The target is the bacterial divalent-cation tolerance protein CutA.

Target sequence: MSKNNQYGIVMTTTDSQDEAARLAQGLVEQKLAACVQILNITSYYAWEGKIENSPEYLMLIKTNQGCYDDVEQFLTQHHSYDVPEIVQAPIQRGLPAYLQWIDENTR

Starting antibody Fv, with heavy (HC) and light (LC) chains each numbered sequentially: VH: QVQLQQSGAELSKPGASVKMSCKASGYKDRLPMIHWIKQRPGQGLEWIGYIIIEIGVTEYNQNFKDKATLTADKSSSTAYMELSSLTSEDSAVYYCARRKYAFAYWGQGTTLTVSS VL: DIQLTQSPSSLAVSAGDNVTMSCKSSQSLQYSYSDEDLLAWYQQKPGQSPKLLIYWGSTRYSGVPDRFTGSGSGTDFTLTISRVQVEDLAIYYCHQYSSGHTFGGGTKLEIK

Predicted starting complex, target first:
């Protein structure tokens, strides 16, 4: 694969279904993502010396590498969390037509 | 319910330092930020900076970098602001605030009077 | 670096009037990837902490009466209070959170 055709999945979480929908709609409308998938999850984490858990929504944001900084900025400006989870996993390989579709729907 | 309880009024002399507190409760974020805002009598609002209680990371308004020091005690969910080298211009009400999009939650304010 | 200019600095109206007040930003508060402007409005009654009224330029915060309306975009923003009530006596501040945090100088509303 050419290094110019790099893709990733940006992941973030929120405890609000309405927020997840708003963020997803905004990302797609602004062509910062080709697709956003929203999953119900339970998050486990350490908090004040104990293991806590809470229900959240995980967002899988399919985009090209060139959009990462803009996706991060969009999320930090519109997310209700002060320090939201925002991480990217690279897509090493994908179906070529699907990857081309990402290019056509992102900036 | 998010609540922010600030420490009581302070009376100080020019040149001294003062440390005030903001105890946060009722929040669900794993990494909450506490913001500090200054309001001088009859004047508007000025953002000082924030601290992330759990990890101690701070950001300051450039105008306050040599004036304010933000610290936190994560075990008590308490943020602290120390003001140094006090002058009459530091006489103000100081608020702590928490963001939900914008500043949705405010403490009751701590009044600092610096008298000569 | 973003400055906010509020006008007028004060106004007095009768209960039941509609009022408007302005907040002008030195730079656009609309981020290039969003229709939402990163501008908020607060009400501060005498002796009280500020209270959030509007965020994202026009979105009313929970519990705020619908007679408070935020409008405008980019650099020009307006807060409108319909059917002003005696308890609306306050100073109103705009706030940008696009780059750092800046507050306007405030508009004092008095009821005749």
């Amino acid at each position: 694969m050419s290094k110019n055709n790099q893709y990733g999945i940006v992941m973030t979480t929120t405890d609000s279904q309405d927020e997840a929908a708003r963020l997803a709609q905004g990302l797609v409308e602004q062509k910062l993502a080709a697709c956003v998938q929203i999953l119900n999850i339970t998050s486990y984490y350490a908090w004040e010396g104990k293991i806590e858990n809470s229900p959240e929504y995980l967002m899988l944001i399919k985009t090209n590498q060139g959009c990462y900084d803009d996706v991060e900025q969009f999320l930090t400006q519109h997310h209700s969390y002060d320090v939201p989870e925002i991480v990217q996993a690279p897509i090493q390989r994908g179906l070529p037509a699907y990857l081309q579709w990402i290019d056509e729907n992102t900036r | 319910q998010v609540q922010l309880q600030q420490s009581g009024a302070e009376l100080s002399k020019p040149g001294a330092s003062v440390k005030m507190s903001c105890k946060a409760s009722g929040y669900k974020d794993r990494l909450p930020m506490i913001h500090w805002i200054k309001q001088r009598p009859g004047q508007g609002l000025e953002w000082i900076g924030y601290i992330i209680i759990e990890i101690g990371v701070t950001e300051y308004n450039q105008n306050f970098k040599d004036k304010a020091t933000l610290t936190a005690d994560k075990s008590s969910s308490t943020a602290y602001m120390e003001l140094s080298s006090l002058t009459s211009e530091d006489s103000a009400v100081y608020y702590c605030a928490r963001r939900k999009y914008a500043f949705a939650y405010w403490g009751q304010g701590t009044t600092l009077t610096v008298s000569s | 670096d973003i400055q906010l200019t509020q006008s007028p600095s004060s106004l007095a109206v009768s209960a039941g009037d509609n009022v408007t007040m302005s907040c002008k930003s030195s730079q656009s508060l609309q981020y290039s990837y969003s229709d939402e402007d990163l501008l908020a409005w607060y009400q501060q009654k005498p002796g009280q902490s500020p209270k959030l009224l509007i965020y994202w330029g026009s979105t009313r915060y929970s519990g705020v009466p619908d007679r408070f309306t935020g409008s405008g975009s980019g650099t020009d923003f307006t807060l409108t209070i319909s059917r002003v009530q005696v308890e609306d006596l306050a100073i109103y501040y705009c706030h940008q959170y696009s780059s750092g945090h800046t507050f306007g100088g405030g508009t004092k509303l008095e009821i005749k």

All structures and binding effects described here are predicted by computation, and none has been measured in a laboratory.

Owing to HC Tyr27Ile and HC Arg99Tyr, the modelled complex weakens. In the starting design, our baseline, HC Tyr27 in CDR-H1 rests against target Trp47. HC Arg99 in CDR-H3 forms a salt bridge with target Asp82 and hydrogen bonds to the backbone of target His79 and Tyr81. The variant cannot be placed reliably on CutA, so its contacts are unknown. Losing the arginine's charge is a plausible cause, but either substitution could be responsible, and neither is kept.

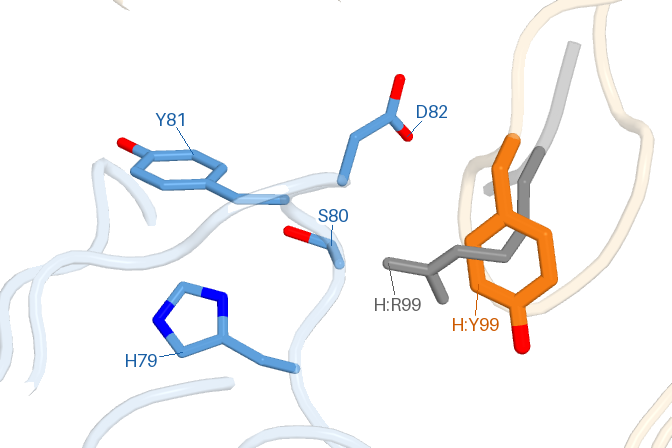
HC Arg99Tyr beside target His79, Tyr81 and Asp82, with the old side chain in gray, the new one in orange and target residues in blue. Dashes in these pictures mark polar contacts in a single prediction; the description keeps to bonds found in a majority of the models.

HC Arg30Val with LC Ser98His is expected to weaken binding. HC Arg30 in CDR-H1 lies against target Tyr45 and pairs with target Glu56, whereas LC Ser98 in CDR-L3 has no consistent partner. No dependable binding geometry emerges for the variant. Valine is short and uncharged, which makes the missing salt bridge the likelier explanation. The baseline stands.

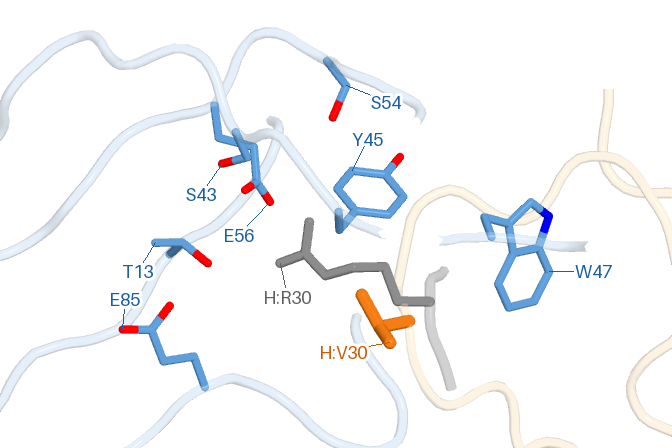
HC Arg30Val near target Tyr45, Trp47 and Glu56.

With HC Arg98His and LC Ser32Gly introduced, the predicted affinity falls. HC Arg98 gives CDR-H3 another salt bridge to target Asp82, while LC Ser32 in CDR-L1 makes no lasting contact. The variant's placement is uncertain. A shorter, mostly neutral histidine probably suits the aspartate poorly, though glycine might also loosen its loop. Both are dropped.

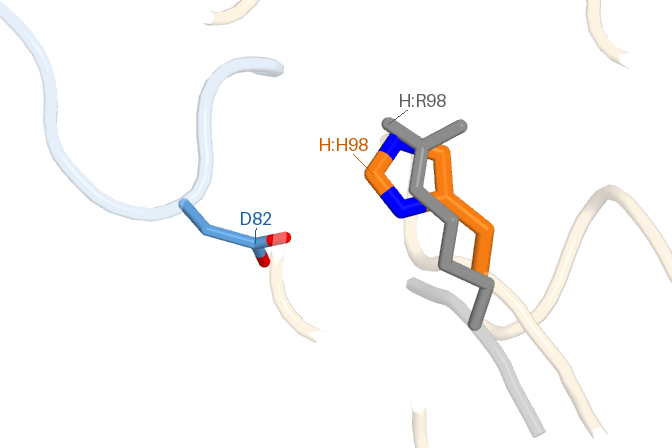
HC Arg98His beside target Asp82.

When introduced into this binder, HC Arg99Lys and HC Tyr101Gly impair predicted binding. HC Tyr101 in CDR-H3 hydrogen bonds to target Glu19 and Arg22 and leans on target His79 and Ser80. The new contacts cannot be established, but glycine removes that whole side chain. Lysine keeps the charge at HC 99 yet lacks the branched guanidinium group that lets arginine span several acceptors. Either loss could matter, and the baseline is unchanged.

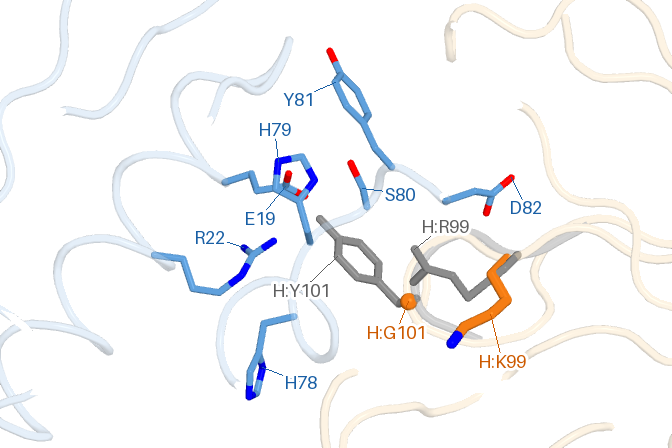
HC Arg99Lys and HC Tyr101Gly with target Glu19, Arg22 and His78 through Asp82.

Introduced together, HC Leu31Tyr and HC Ile52Leu are a predicted setback for binding. The original residues, in CDR-H1 and CDR-H2 respectively, both make nonpolar contact with target Val83. The variant yields no trustworthy pose. Reshaping both side chains may spoil their fit around the small valine, and the pair is discarded.

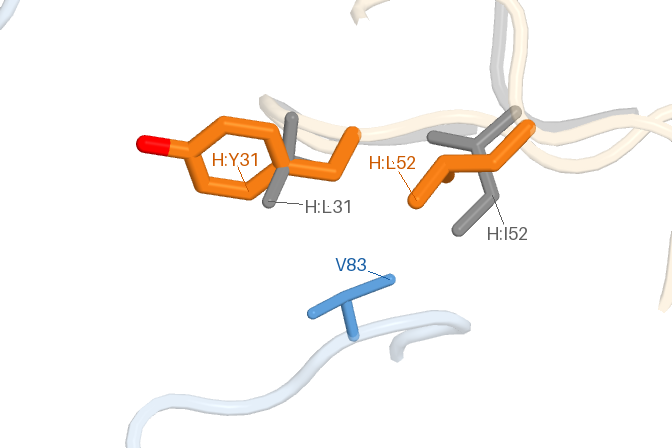
HC Leu31Tyr and HC Ile52Leu around target Val83.

Owing to HC Glu54Asn and HC Arg98Trp, the complex is predicted to weaken. HC Glu54 in CDR-H2 only grazes target Trp47, whereas HC Arg98 pairs with target Asp82. How the variant would sit is unresolved, and it is not kept. Bulky, neutral tryptophan cannot form a salt bridge, so suspicion again falls on losing this arginine, although that change is not isolated.

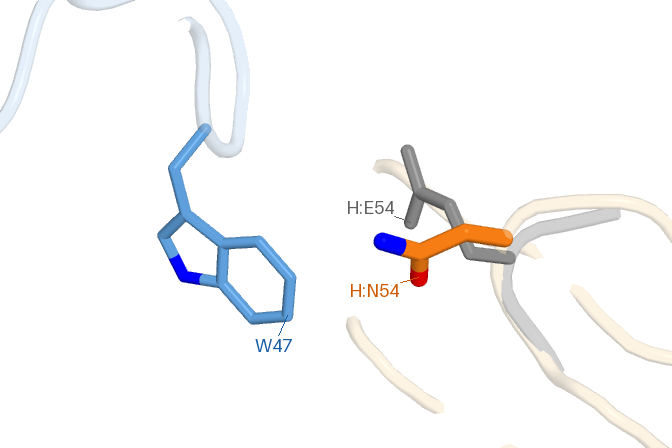
HC Glu54Asn beside target Trp47.

HC Ile52Val with LC Tyr33Phe is expected to leave binding about as it is. The smaller valine still touches target Val83. LC Tyr33 in CDR-L1 contacts target Gln30, Leu32, Asp70 and Arg107 and hydrogen bonds to that aspartate. Phenylalanine retains only the packing against target Leu32 and Asp70, which suggests that the hydroxyl contributes little overall. With no clear gain, the baseline stays.

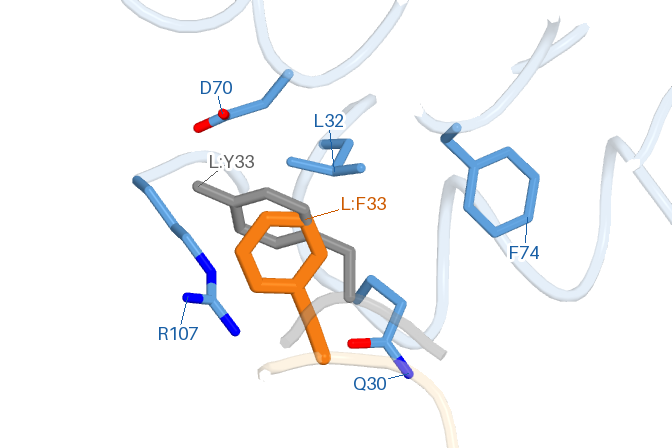
LC Tyr33Phe among target Gln30, Leu32, Asp70 and Arg107.

With HC Leu31Tyr introduced alone, the computed affinity falls. Leucine sits against target Val83, while the tyrosine variant finds no convincing position and is dropped. This substitution is therefore harmful even without HC Ile52Leu, perhaps because a long aromatic side chain with a polar tip crowds the site.

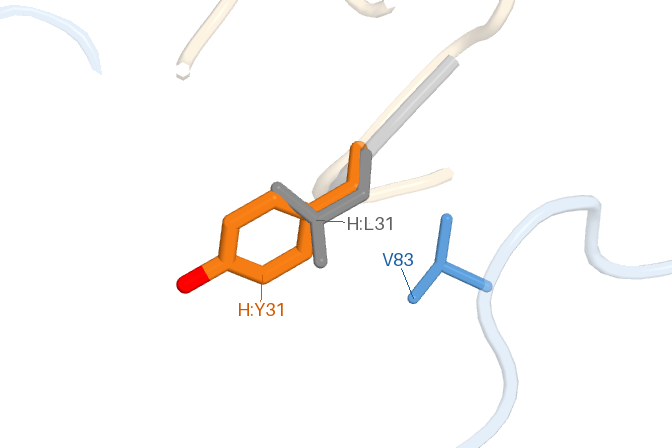
HC Leu31Tyr beside target Val83.

When introduced into this binder, HC Arg99Asn and LC Glu36His impair modelled binding. In the baseline, HC Arg99 grips target His79, Tyr81 and Asp82, and LC Glu36 in CDR-L1 hydrogen bonds to target His78. The new interface is too uncertain to read. Asparagine lacks arginine's reach and charge, and histidine removes a carboxylate, so both may loosen the hold on this target loop. Neither is retained.

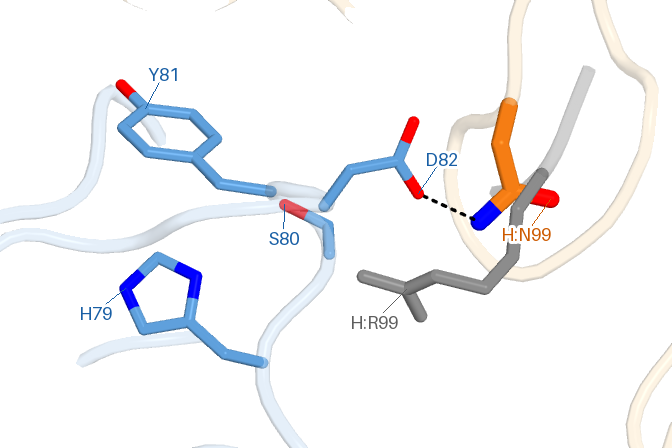
HC Arg99Asn with target His79, Ser80, Tyr81 and Asp82.

Introduced together, HC Arg30Leu and HC Leu31Ile are a setback for predicted binding. The original pair contacts target Tyr45, Glu56 and Val83, but the variant has no well-defined bound arrangement. Leucine cannot pair with the glutamate, and isoleucine, which branches nearer the backbone, may fit the valine differently. The starting design remains the baseline.

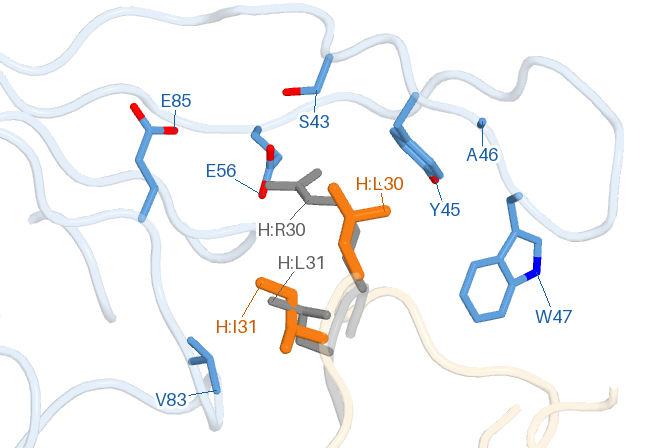
HC Arg30Leu and HC Leu31Ile near target Tyr45, Trp47, Glu56 and Val83.

Owing to HC Met33Lys and LC Tyr33Val, the modelled complex strengthens. In CDR-H1, lysine preserves methionine's packing and backbone hydrogen bond with target Asp82. Its positive charge may suit this acidic neighbor, although no salt bridge appears. LC Val33 gives up tyrosine's hydrogen bond to target Asp70, sits against target Asp70 and Phe74, and makes a backbone hydrogen bond to target Arg107.

Elsewhere, HC Glu54 settles against target Trp47 and HC Arg99 bonds to the backbone of target Thr76, while LC Tyr31 loses a hydrogen bond to target Gln73. The compact valine may let the binder seat differently, but credit belongs to the pair. Both substitutions enter the new baseline.

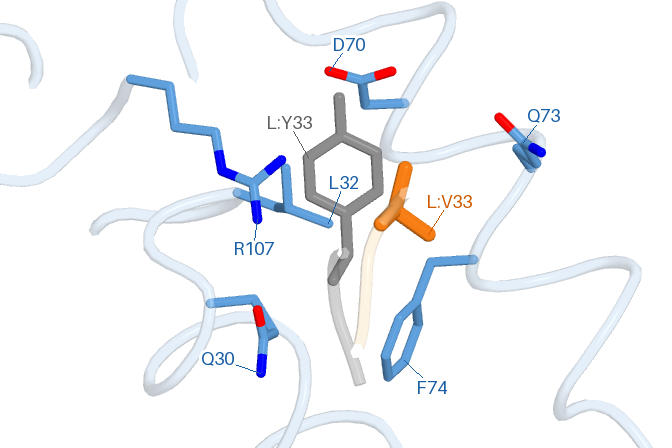
LC Tyr33Val among target Leu32, Asp70, Phe74 and Arg107.

HC Arg99His is expected to weaken binding. Arginine bonds to the backbone of target Thr76, His79 and Tyr81 and pairs with target Asp82, whereas histidine merely brushes target Ser80 and Asp82. HC Lys28 also loses its packing against target Asp15. This single substitution shows directly that the position matters, probably because arginine combines length, charge and hydrogen bond donors. The baseline keeps it.

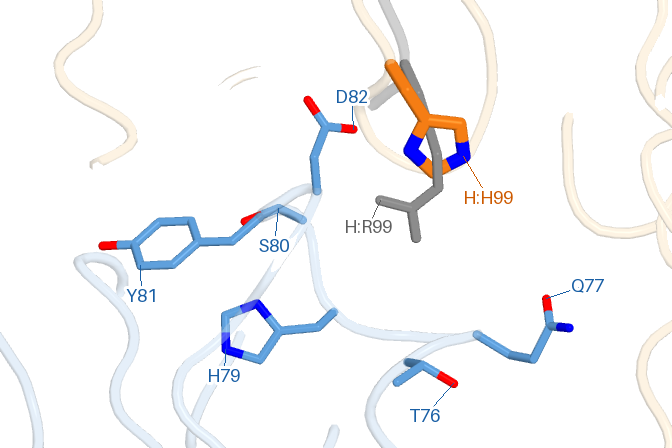
HC Arg99His with target Thr76, His79, Ser80, Tyr81 and Asp82.

With HC Arg30Tyr and LC Ser34Trp introduced, the predicted affinity falls. Tyrosine keeps the contact with target Tyr45 and adds target Tyr81, but a hydrogen bond replaces the salt bridge to target Glu56. In CDR-L1, where serine scarcely reaches CutA, tryptophan covers target Gln73, Phe74 and His78 and hydrogen bonds to the histidine.

HC Ser77 gains contact with target Glu48, but LC Val33 leaves target Asp70 and Phe74, and HC Arg99 loses its bond to target Thr76. The added aromatic contacts apparently fail to make up for the lost charge pair and disturbed neighbors. The variant is set aside.

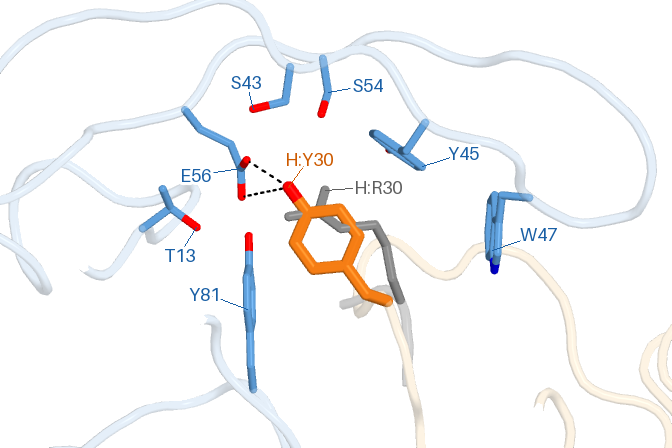
HC Arg30Tyr near target Tyr45, Glu56 and Tyr81.

When introduced into this binder, HC Lys100Leu and LC Tyr31Phe improve predicted binding. In CDR-H3, leucine touches target Ser80 as lysine does. In CDR-L1, phenylalanine gives up a hydrogen bond to the backbone of target Gln73 but extends the packing from target Gln73 and Gln77 to include Phe74 and His78. LC Glu36 also gains packing against target His78. Better coverage of this helix could explain the gain, as could avoiding the cost of stripping water from a lysine. Their effects are not separated, and both join the baseline.

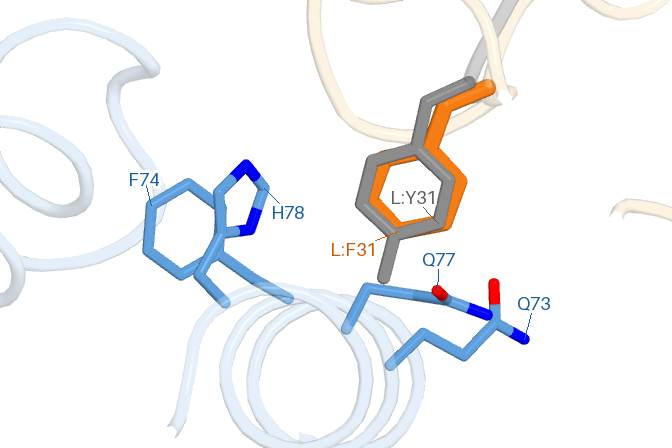
LC Tyr31Phe against target Gln73, Phe74, Gln77 and His78.

Introduced together, HC Arg30Ile and HC Tyr101Trp are a computed setback for binding. Isoleucine touches target Tyr45 and Trp47 but forfeits the salt bridge to target Glu56. Tryptophan contacts target His78 and bonds to its backbone, giving up tyrosine's hydrogen bonds to target Glu19 and Arg22 and its packing on target His79 and Ser80. HC Arg99 also loses its bond to target Thr76. Both substitutions trade away polar side-chain partners, a plausible reason for the decline, and neither is kept.

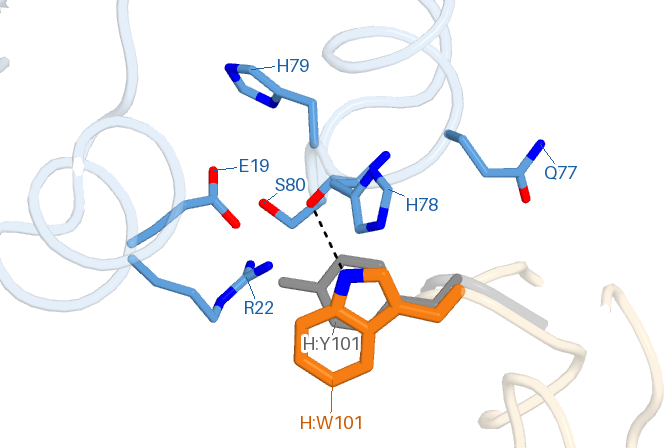
HC Tyr101Trp near target Glu19, Arg22, His78 and Ser80.

Owing to LC Leu38Asn, the predicted complex strengthens. Leucine in CDR-L1 simply rests against target Gln77, whereas asparagine hydrogen bonds to it, and LC Glu36 gains a bond to the same glutamine. The two side chains are similar in size, so the benefit likely comes from giving a polar target residue a polar partner. The substitution is carried into the baseline.

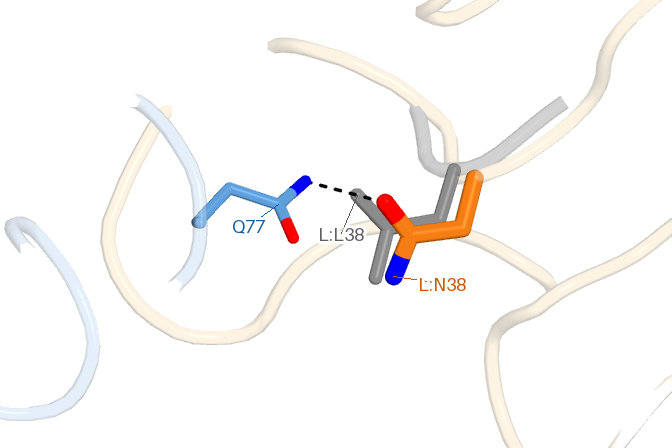
LC Leu38Asn beside target Gln77.

HC Phe103Leu with LC Asp37Asn is expected to leave binding essentially unchanged. These positions, in CDR-H3 and CDR-L1 respectively, make no persistent target contact before or after. HC Arg99 gains a hydrogen bond to the backbone of target Gln77, without evident benefit, and the pair is not adopted.

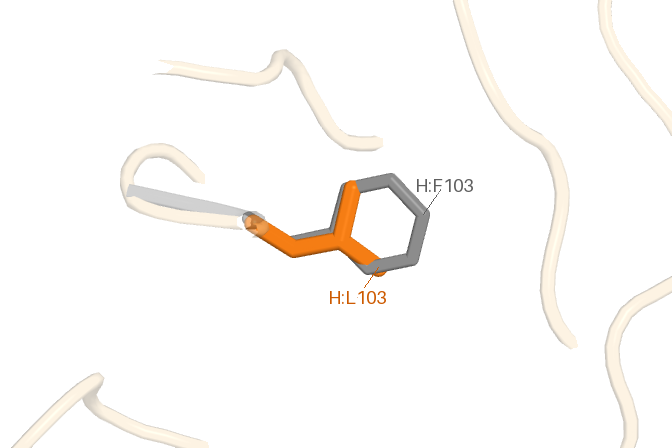
HC Phe103Leu, with no target residue close enough to be drawn.

The best design overall carries HC Met33Lys, HC Lys100Leu, LC Tyr31Phe, LC Tyr33Val and LC Leu38Asn. It is predicted to be a far better binder than the starting design, with moderate confidence in the modelled interface.

Final design: VH: QVQLQQSGAELSKPGASVKMSCKASGYKDRLPKIHWIKQRPGQGLEWIGYIIIEIGVTEYNQNFKDKATLTADKSSSTAYMELSSLTSEDSAVYYCARRLYAFAYWGQGTTLTVSS VL: DIQLTQSPSSLAVSAGDNVTMSCKSSQSLQFSVSDEDNLAWYQQKPGQSPKLLIYWGSTRYSGVPDRFTGSGSGTDFTLTISRVQVEDLAIYYCHQYSSGHTFGGGTKLEIK

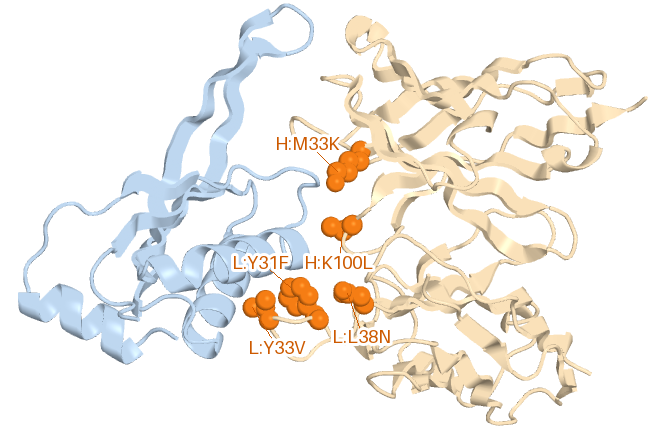
The whole final complex, with the target in pale blue, the binder in pale orange and side chains that differ from the start as orange spheres.

The predictions favor a binder that meets the target loop from His79 to Val83 with positive charge and hydrogen bond donors. HC Arg99 has the clearest support, and HC Arg98 joins it in pairing with target Asp82. Around them, the preferred design has lysine at HC 33, leucine at HC 100 against target Ser80, and leucine at HC 31 against target Val83. Arginine at HC 30 for target Glu56 and tyrosine at HC 101 for target Glu19 also appear worth keeping, although they, like HC Arg98, are tested only in paired substitutions.

Along the target helix from Asp70 to His78, the predictions favor nonpolar packing from phenylalanine at LC 31 and a compact valine at LC 33, each adopted alongside an HC substitution. Polar partners complete this face: asparagine at LC 38 for target Gln77, and glutamate at LC 36 for target Gln77 and His78.

They argue against replacing the salt-bridging arginines, placing tyrosine at HC 31, or adding aromatic bulk at the expense of existing polar contacts.